The binder covers a broad surface of the tail assembly chaperone gp38 from Enterobacterales. It runs from loops rich in acidic and aromatic side chains, across a short strand, to a helix carrying both charged and nonpolar groups.

The target's sequence is: MKFVNAKIYRPNERKFGEDAIYFISADGEDWYDSYGKFSQQYKLCIEPDSGVVRSVSEDAGRLYPAGFTVVEVDQLPDGFSIDGNWCYADGHVIKRMPTQEELIAQAERQKQTLLTAAANAIAPLQDAVDIGDATPEEVARLQDWKAFRVAVSRVNTAEVPVLFPNIPENR

The starting design is a helical minibinder of 65 residues: MLTKIEKKQLKRLVKDKEERSAFKSFIERLKDKKPITKSALEELRKIAEKYGFDFEDFLIFLAGQ

In silico complex, binder last:
């Protein structure tokens, strides 16, 4: 059974109330009416075009289906995880290799996440130094985060795979 | 899709004393097969913005917990 191309919609009869979120398939089926129709052990949210598995549950009611097709399988391969390296094809979950473009995009996103985390950690520590109120521990943490930010900024994400420095631990 | 770093951070936040309660309502509603509410999503959106998560990837990861 498949629940194809699920999207958020507003049904005429909102049996769970106005504040609830409802989902419709491309075939016009409601999600809450449909998820009891699955019969296989694992239900998967897959990307409609690529088949990449984005989530899995033994209980379809635990899935958030918006933007996906929901499919089912009785078995998952050894080593399966939600890491972008698995797709649904012809009734089975199979290993896929990410493209070089996907790897570069992932590396760039990770770089930006780390730079944002560093900026947020540095700002209050730098303020404490600037007003003359920093403790020795805050000065040390500031130095650690600044060194981390410089190292992250120098990572070349066009040459995958990349290795990022470790986030400074709680100081 | 959330990065490895984002997944690790989110796993900590789900267990963090101060942040844990914001996730509990969403996770418990899913376990009870209750519809997700607009108000529950609004609270989670604030957290995603606070930590820089992509909101849809954030929700998908939480739903898989």
């Amino acid at each position: 059974m498949k629940f194809v191309n699920a999207k958020i919609y507003r049904p005429n009869e909102r049996k769970f109330g106005e504040d609830a979120i409802y989902f419709i398939s491309a075939d016009g089926e409601d999600w809450y009416d449909s998820y009891g129709k699955f019969s296989q052990q694992y239900k998967l949210c897959i990307e409609p075009d690529s088949g990449v598995v984005r989530s899995v549950s033994e209980d379809a009611g635990r899935l958030y289906p918006a933007g996906f097709t929901v499919v089912e399988v009785d078995q998952l391969p050894d080593g399966f995880s939600i890491d972008g390296n698995w797709c649904y094809a012809d009734g089975h979950v199979i290993k896929r290799m990410p493209t070089q473009e996907e790897l570069i995009a992932q590396a760039e996103r990770q770089k930006q996440t780390l730079l944002t985390a560093a900026a947020n950690a540095i700002a209050p520590l730098q303020d404490a130094v600037d007003i003359g109120d920093a403790t020795p521990e805050e000065v040390a943490r500031l130095q650690d985060w600044k060194a981390f930010r410089v190292a992250v900024s120098r990572v070349n994400t066009a040459e995958v795979p990349v290795l990022f420095p470790n986030i400074p631990e709680n100081r | 899709m959330l990065t490895k770093i984002e997944k690790k951070q989110l796993k900590r936040l789900v267990k963090d004393k101060e942040e844990r309660s914001a996730f509990k309502s969403f996770i418990e509603r899913l376990k009870d097969k209750k519809p997700i509410t607009k108000s529950a999503l609004e609270e989670l959106r604030k957290i995603a913005e606070k930590y820089g998560f992509d909101f849809e990837d954030f929700l998908i990861f939480l739903a898989g917990q």

Every structure and binding outcome here is a model's prediction, and none has been measured in the laboratory. Each mutant is made from the best design so far, the incumbent, and compared with it. Target residues are always labelled as such, and all others belong to the binder.

The first mutant is E6->R + L30->F + D54->L. In helix 1, E6 forms a salt bridge with target R109 and a hydrogen bond with target T113. L30, in helix 2, rests on target R62, and loop residue D54 grazes target R109. The mutant scores about level with the incumbent, which stays. R6 loses both bonds, but F30 spreads over target R62, L63 and Y64, and L54 meets target R109 and T113. Added packing may offset the lost polar contacts.

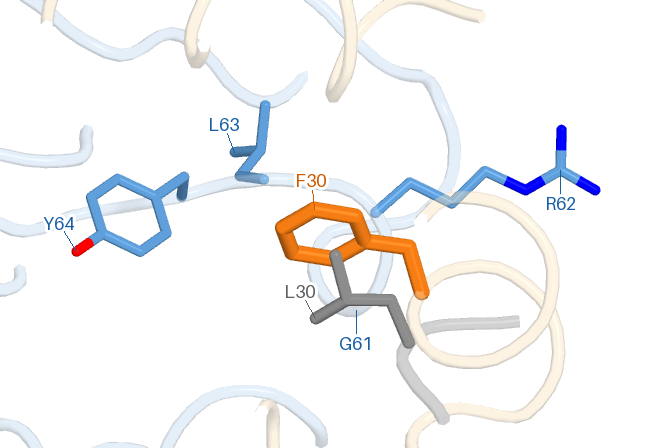
L30->F beside target G61, R62, L63 and Y64, with the old side chain gray, the new one orange and target residues blue. Each close-up shows one of several predicted models, with close polar atoms joined by dashes; the discussion ignores those that don't recur across predictions.

D57->E + L59->W alters helix 4, where D57 pairs with target R54 and R109 and L59 lies against target Y64. The change is predicted to weaken binding. E57 keeps only the bridge to target R54, while W59 stays on target Y64 and hydrogen-bonds to the backbone of target R62, a residue that L30 stops packing against. Either the longer acid or the bulky ring could be responsible.

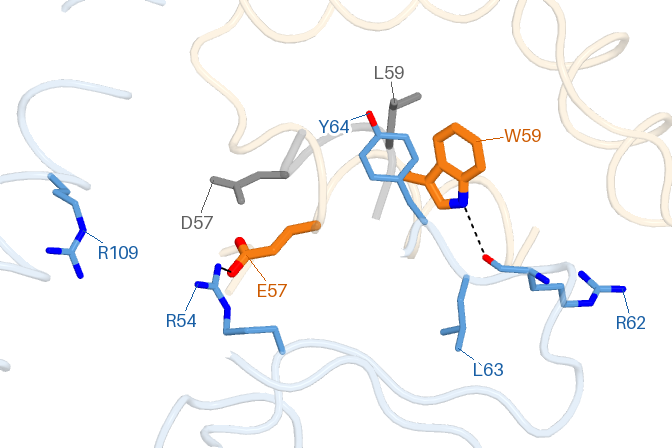
D57->E + L59->W with target R54, R62, Y64 and R109.

In K31->R + G64->Q, the helix 2 lysine only brushes target R62, and the glycine near the end of helix 4 has no steady partner. This mutant scores above the incumbent and replaces it. R31 remains peripheral, whereas Q64 lies on target S55 and hydrogen-bonds to the backbone of target V56. An amide reaching the strand is a plausible gain, though neither mutation is tested alone.

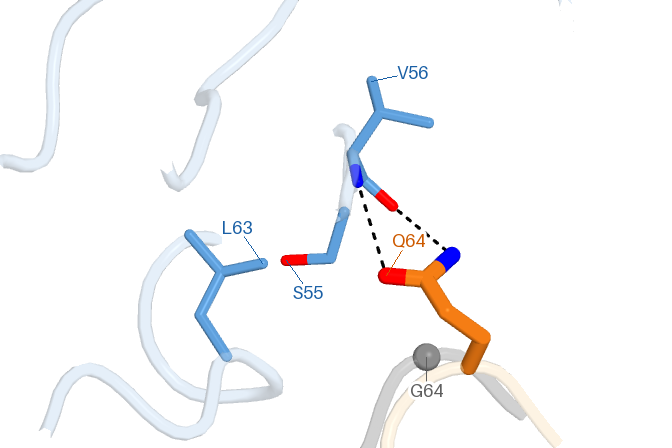
G64->Q with target S55, V56 and L63.

Next comes M1->Q + K50->T + L59->W. M1 nestles against target I82, D83 and G84, K50 in helix 3 skims target N120, and L59 contacts target Y64. The result falls far below the incumbent, and the binder cannot be placed reliably, so there are no new contacts to read. Losing the greasy methionine may compound a poorly suited tryptophan.

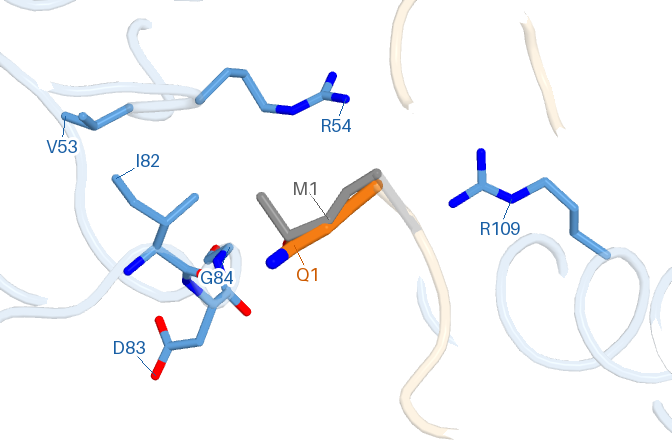
M1->Q, laid onto the earlier design's pose, with target R54, I82, D83 and G84.

T37->Y + K50->H replaces a loop threonine lying on target D19 and the lysine near target N120. Predicted binding weakens. Y37 touches target D19 and A20, and H50 makes a backbone hydrogen bond with target N120, but P35 leaves target Y32 and S39 loses its bond to target D19. The large ring may unsettle a closely fitted loop.

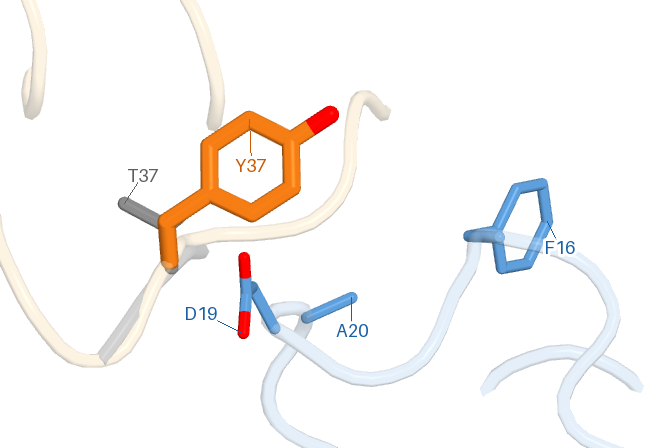
T37->Y with target F16, D19 and A20.

F26->H + I60->P changes two nonpolar contacts, F26 of helix 2 on target Y64 and I60 of helix 4 on target F68. It scores below the incumbent. The binder shifts, H26 finds no stable partner, and P60 sits against target S55. Proline tends to distort helices and histidine is more polar than phenylalanine, so both could loosen the hold on the target's rings.

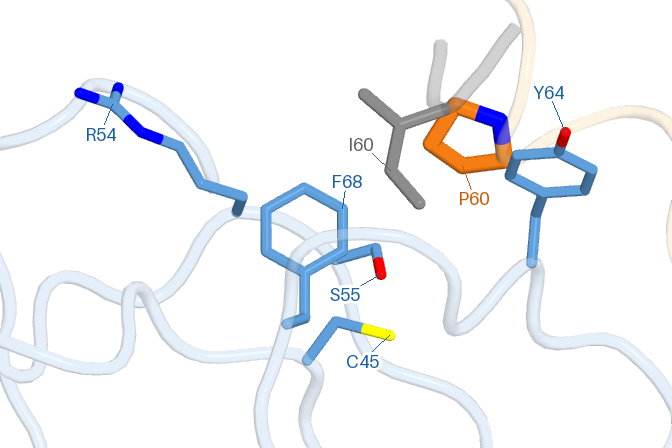
I60->P with target R54, S55, Y64 and F68.

With L30->I + P35->L, the outgoing leucine lightly touches target G61, R62 and L63, while the loop proline sits against target F16 and Y32. The pair is predicted to weaken binding sharply, and no dependable arrangement of the complex emerges. Proline both stiffens a loop and fits well against aromatic faces, so its loss is a reasonable suspect.

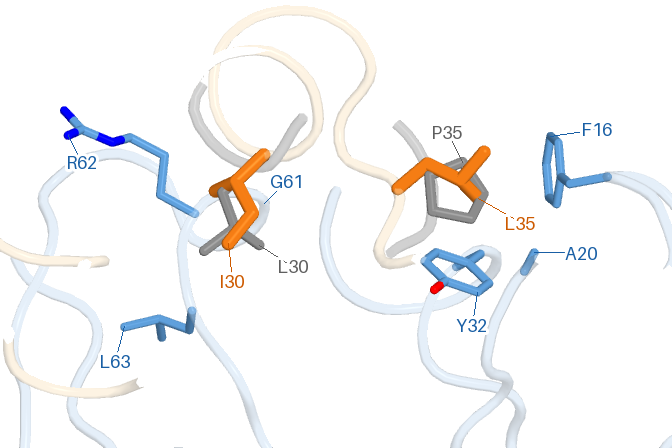
L30->I + P35->L with target F16, Y32, G61 and R62.

E56->H + I60->V lies within helix 4, where E56 has no lasting contact and I60 leans on target F68. The mutant scores far above the incumbent and takes its place. H56 hydrogen-bonds to the backbone of target A66 and packs against target F68, while V60 touches both target R54 and F68. Histidine offers a flat ring with a bonding nitrogen, and the smaller valine may let the helix settle without distorting it as proline could. Their shares of the gain cannot be separated.

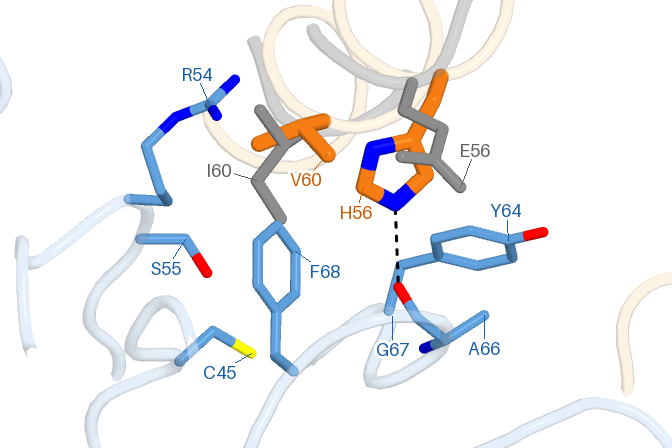
E56->H + I60->V with target R54, A66 and F68.

E6->K + K33->I swaps out the glutamate bonded to target T113 and a loop lysine that lies along target G61 and pairs with target D59. Binding is predicted to weaken greatly. Neither new residue holds a contact, and the binder moves, bringing R31 near the like charge of target R62. K34 takes over the bridge to target D59, which suggests that a salt bridge is worth little if the surrounding fit is lost.

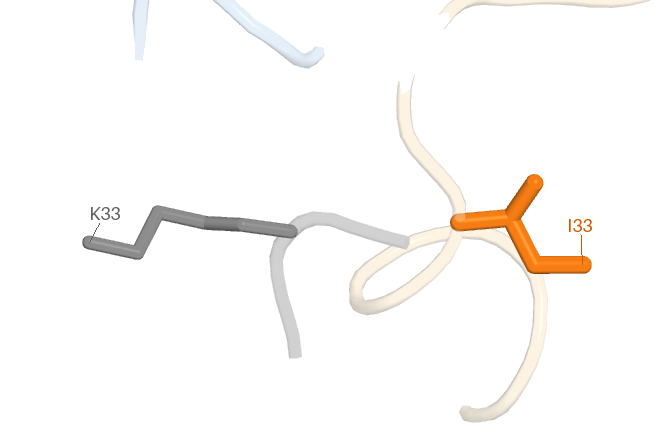
K33->I, with the old binder laid onto the new pose and no target residue close enough to draw.

In K17->P + I36->V + F58->L, only the loop residue I36 engages the target, through a main-chain hydrogen bond with target I21. K17 in helix 2 and F58 in helix 4 make no steady contact. The trio is predicted to strengthen binding and is carried forward. V36 keeps the same bond, and P17 and L58 stay off the interface. Elsewhere, K33 gains target R62 and M1 loses a backbone bond to target R109. These contacts do not explain the improvement.

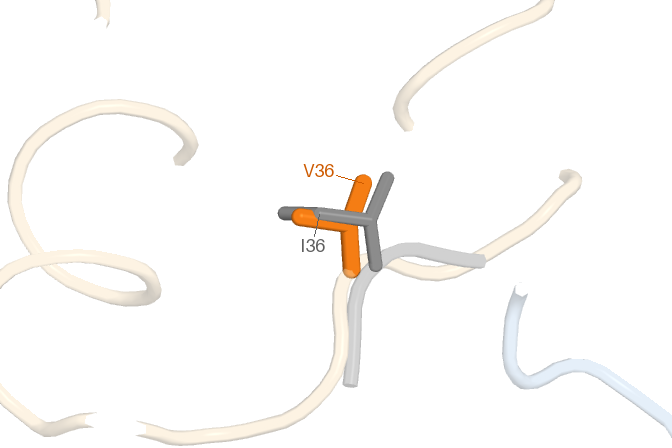
I36->V, with no target residue close enough to draw.

E6->Q + D57->N turns two acids into amides, each from a salt bridge with target R109. This scores below the incumbent. Q6 bonds to target Q110 instead, N57 hardly reaches target R109, and I5 lets go of target Q110 and L114. The arginine seems to favor at least one acidic partner, which the level-scoring E6->R mutant still supplies through D57.

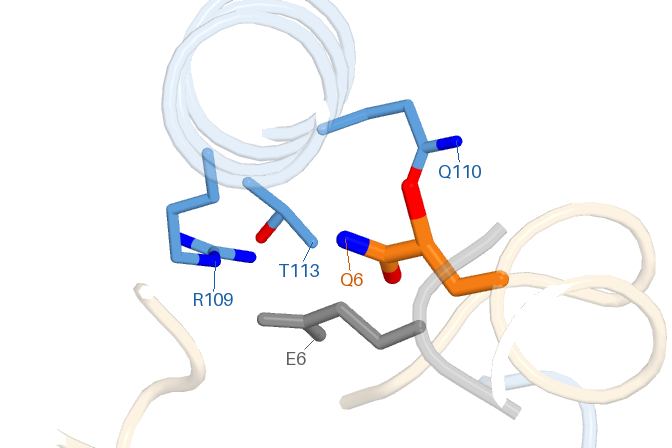
E6->Q with target R109, Q110 and T113.

K24->M + L30->I changes helix 2, where K24 has no regular partner and L30 skirts target G61 through Y64. Predicted binding is essentially unchanged, and the incumbent stays. M24 remains free, I30 rests on target R62, and F26 loses target Y64. Since isoleucine is tolerated here, P35->L becomes the likelier cause of the earlier collapse.

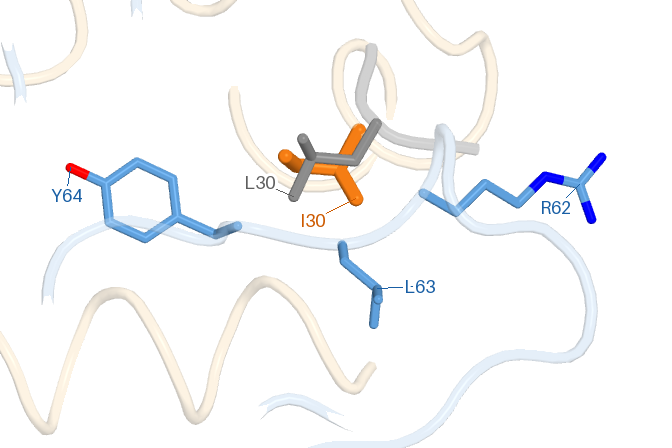
L30->I with target R62, L63 and Y64.

L30->P + K33->Q replaces that same lightly engaged leucine and the lysine that bridges to target D59 while lying over target G61 and R62. The mutant lands below the incumbent. P30 contacts target G61 and R62, but Q33 merely brushes target Y35, and R31 loses its backbone bond to target R62. The missing charge pair and a proline within the helix may both contribute.

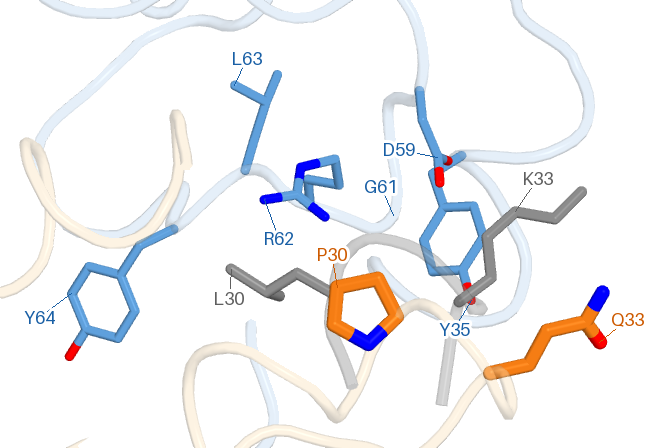
L30->P + K33->Q with target Y35, D59, G61 and R62.

M1->R + E6->N + F26->L involves three patches: M1 on target R54 and I82 through G84, E6 on target R109 and T113, and F26 on target Y64. A large weakening of binding is predicted. The binder is displaced, with R1 grazing target P161 and V162 and neither N6 nor L26 holding a contact. Giving up a nonpolar anchor, a salt bridge and an aromatic contact together probably leaves too little to fix its position.

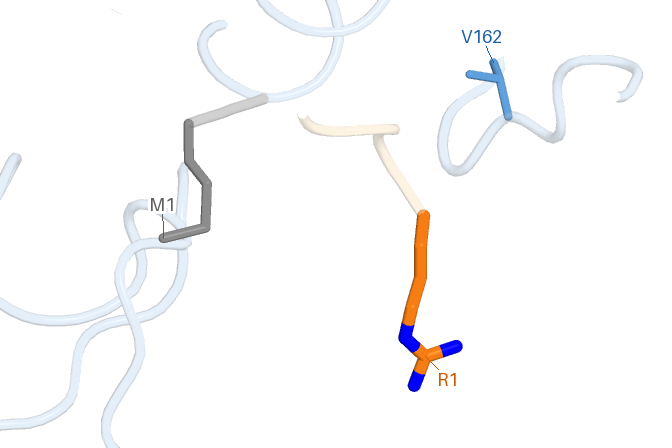
M1->R near target V162, with the old binder laid onto the new pose.

L30->F + D57->R changes the leucine bordering target G61 through Y64 and the aspartate paired with target R109. It scores far below the incumbent. F30 packs as it does in the first mutant, but R57 puts positive charge beside target R54 and R109, and M1 loses most of its packing. Because phenylalanine is tolerated in that earlier setting, repulsion is the likelier cause.

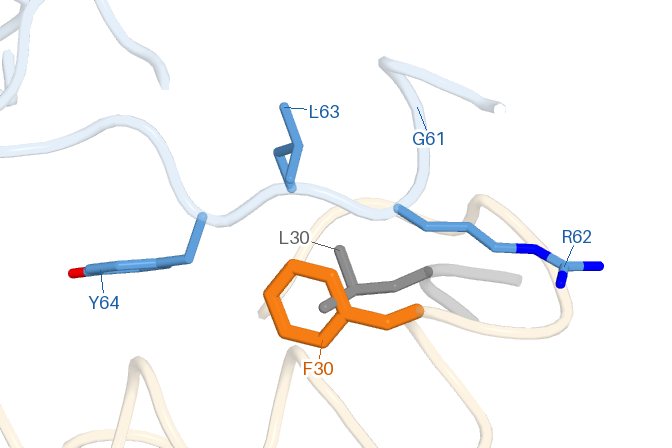
L30->F with target G61, R62, L63 and Y64.

L30->V + H56->K varies the same leucine along with the histidine that engages target A66 and F68. The combination is predicted to weaken binding. V30 touches target R62, while K56 bridges to target E47, bonds to the backbone of target G67 and still meets target F68. However, T3, S39 and Q64 each lose a contact, so attractive local bonds may come at the expense of the wider fit.

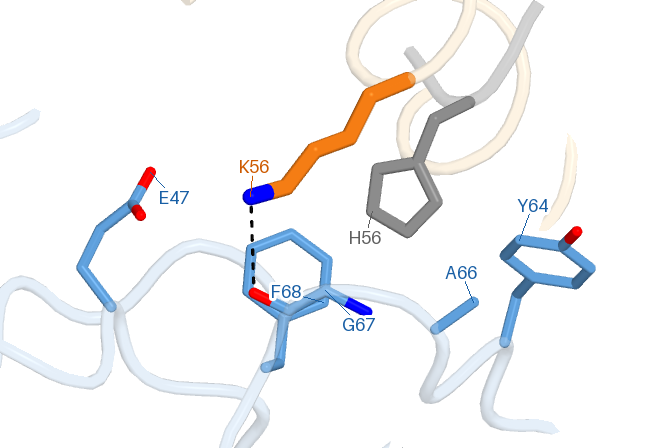
H56->K with target E47, A66, G67 and F68.

In L2->I + E6->D, the leucine near the N terminus only grazes target R109, while E6 bridges to it and rests on target T113. The mutant scores below the incumbent. I2 settles against target G84, P98 and Q106 and makes a backbone bond with target R109, but M1 leaves target R54, I82 and D83, and D6 has no steady partner. Aspartate may be too short to reach, and I2 may compete with M1.

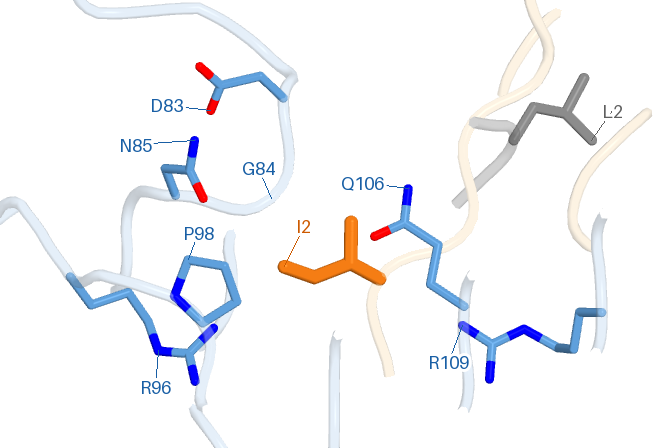
L2->I with target G84, P98, Q106 and R109, the old binder laid onto the new pose.

The best design overall carries K17->P + K31->R + I36->V + E56->H + F58->L + I60->V + G64->Q. It scores far above the start, and its interface is confidently predicted.

Its sequence is: MLTKIEKKQLKRLVKDPEERSAFKSFIERLRDKKPVTKSALEELRKIAEKYGFDFHDLLVFLAQQ

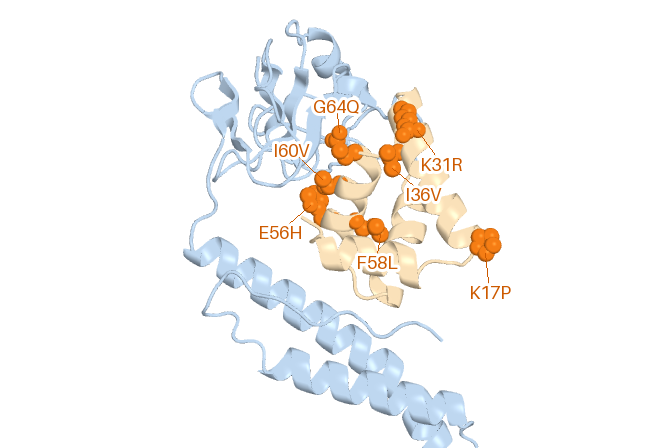
The whole final complex, with the target pale blue, the binder pale orange and side chains that differ from the start as orange spheres.

The predictions favor a binder whose helix 4 fits closely around target F68 and the nearby strand. That means a ring able to hydrogen-bond at 56, a compact nonpolar residue at 60 and an amide at 64, although each arrives with another mutation. Target Y64 is best covered by F26 and L59. Charges should complement the target, with an acid at 57 and preferably glutamate at 6 facing target R109, and lysine at 33 facing target D59. At the edges, the favored design keeps methionine at 1 on target I82 through G84, proline at 35 against target F16 and Y32, and main-chain bonds from 36 and 38 to target I21 and D19.

Position 30 appears to tolerate phenylalanine or isoleucine, without clear gain. The changes to avoid, all judged from combined mutations, are positive charge at 57, neutralizing both acids, replacing M1, K33 or P35, large rings at 37 or 59, and proline at helical positions 30 or 60. Extra local contacts seldom raise predicted binding when these anchors are disturbed.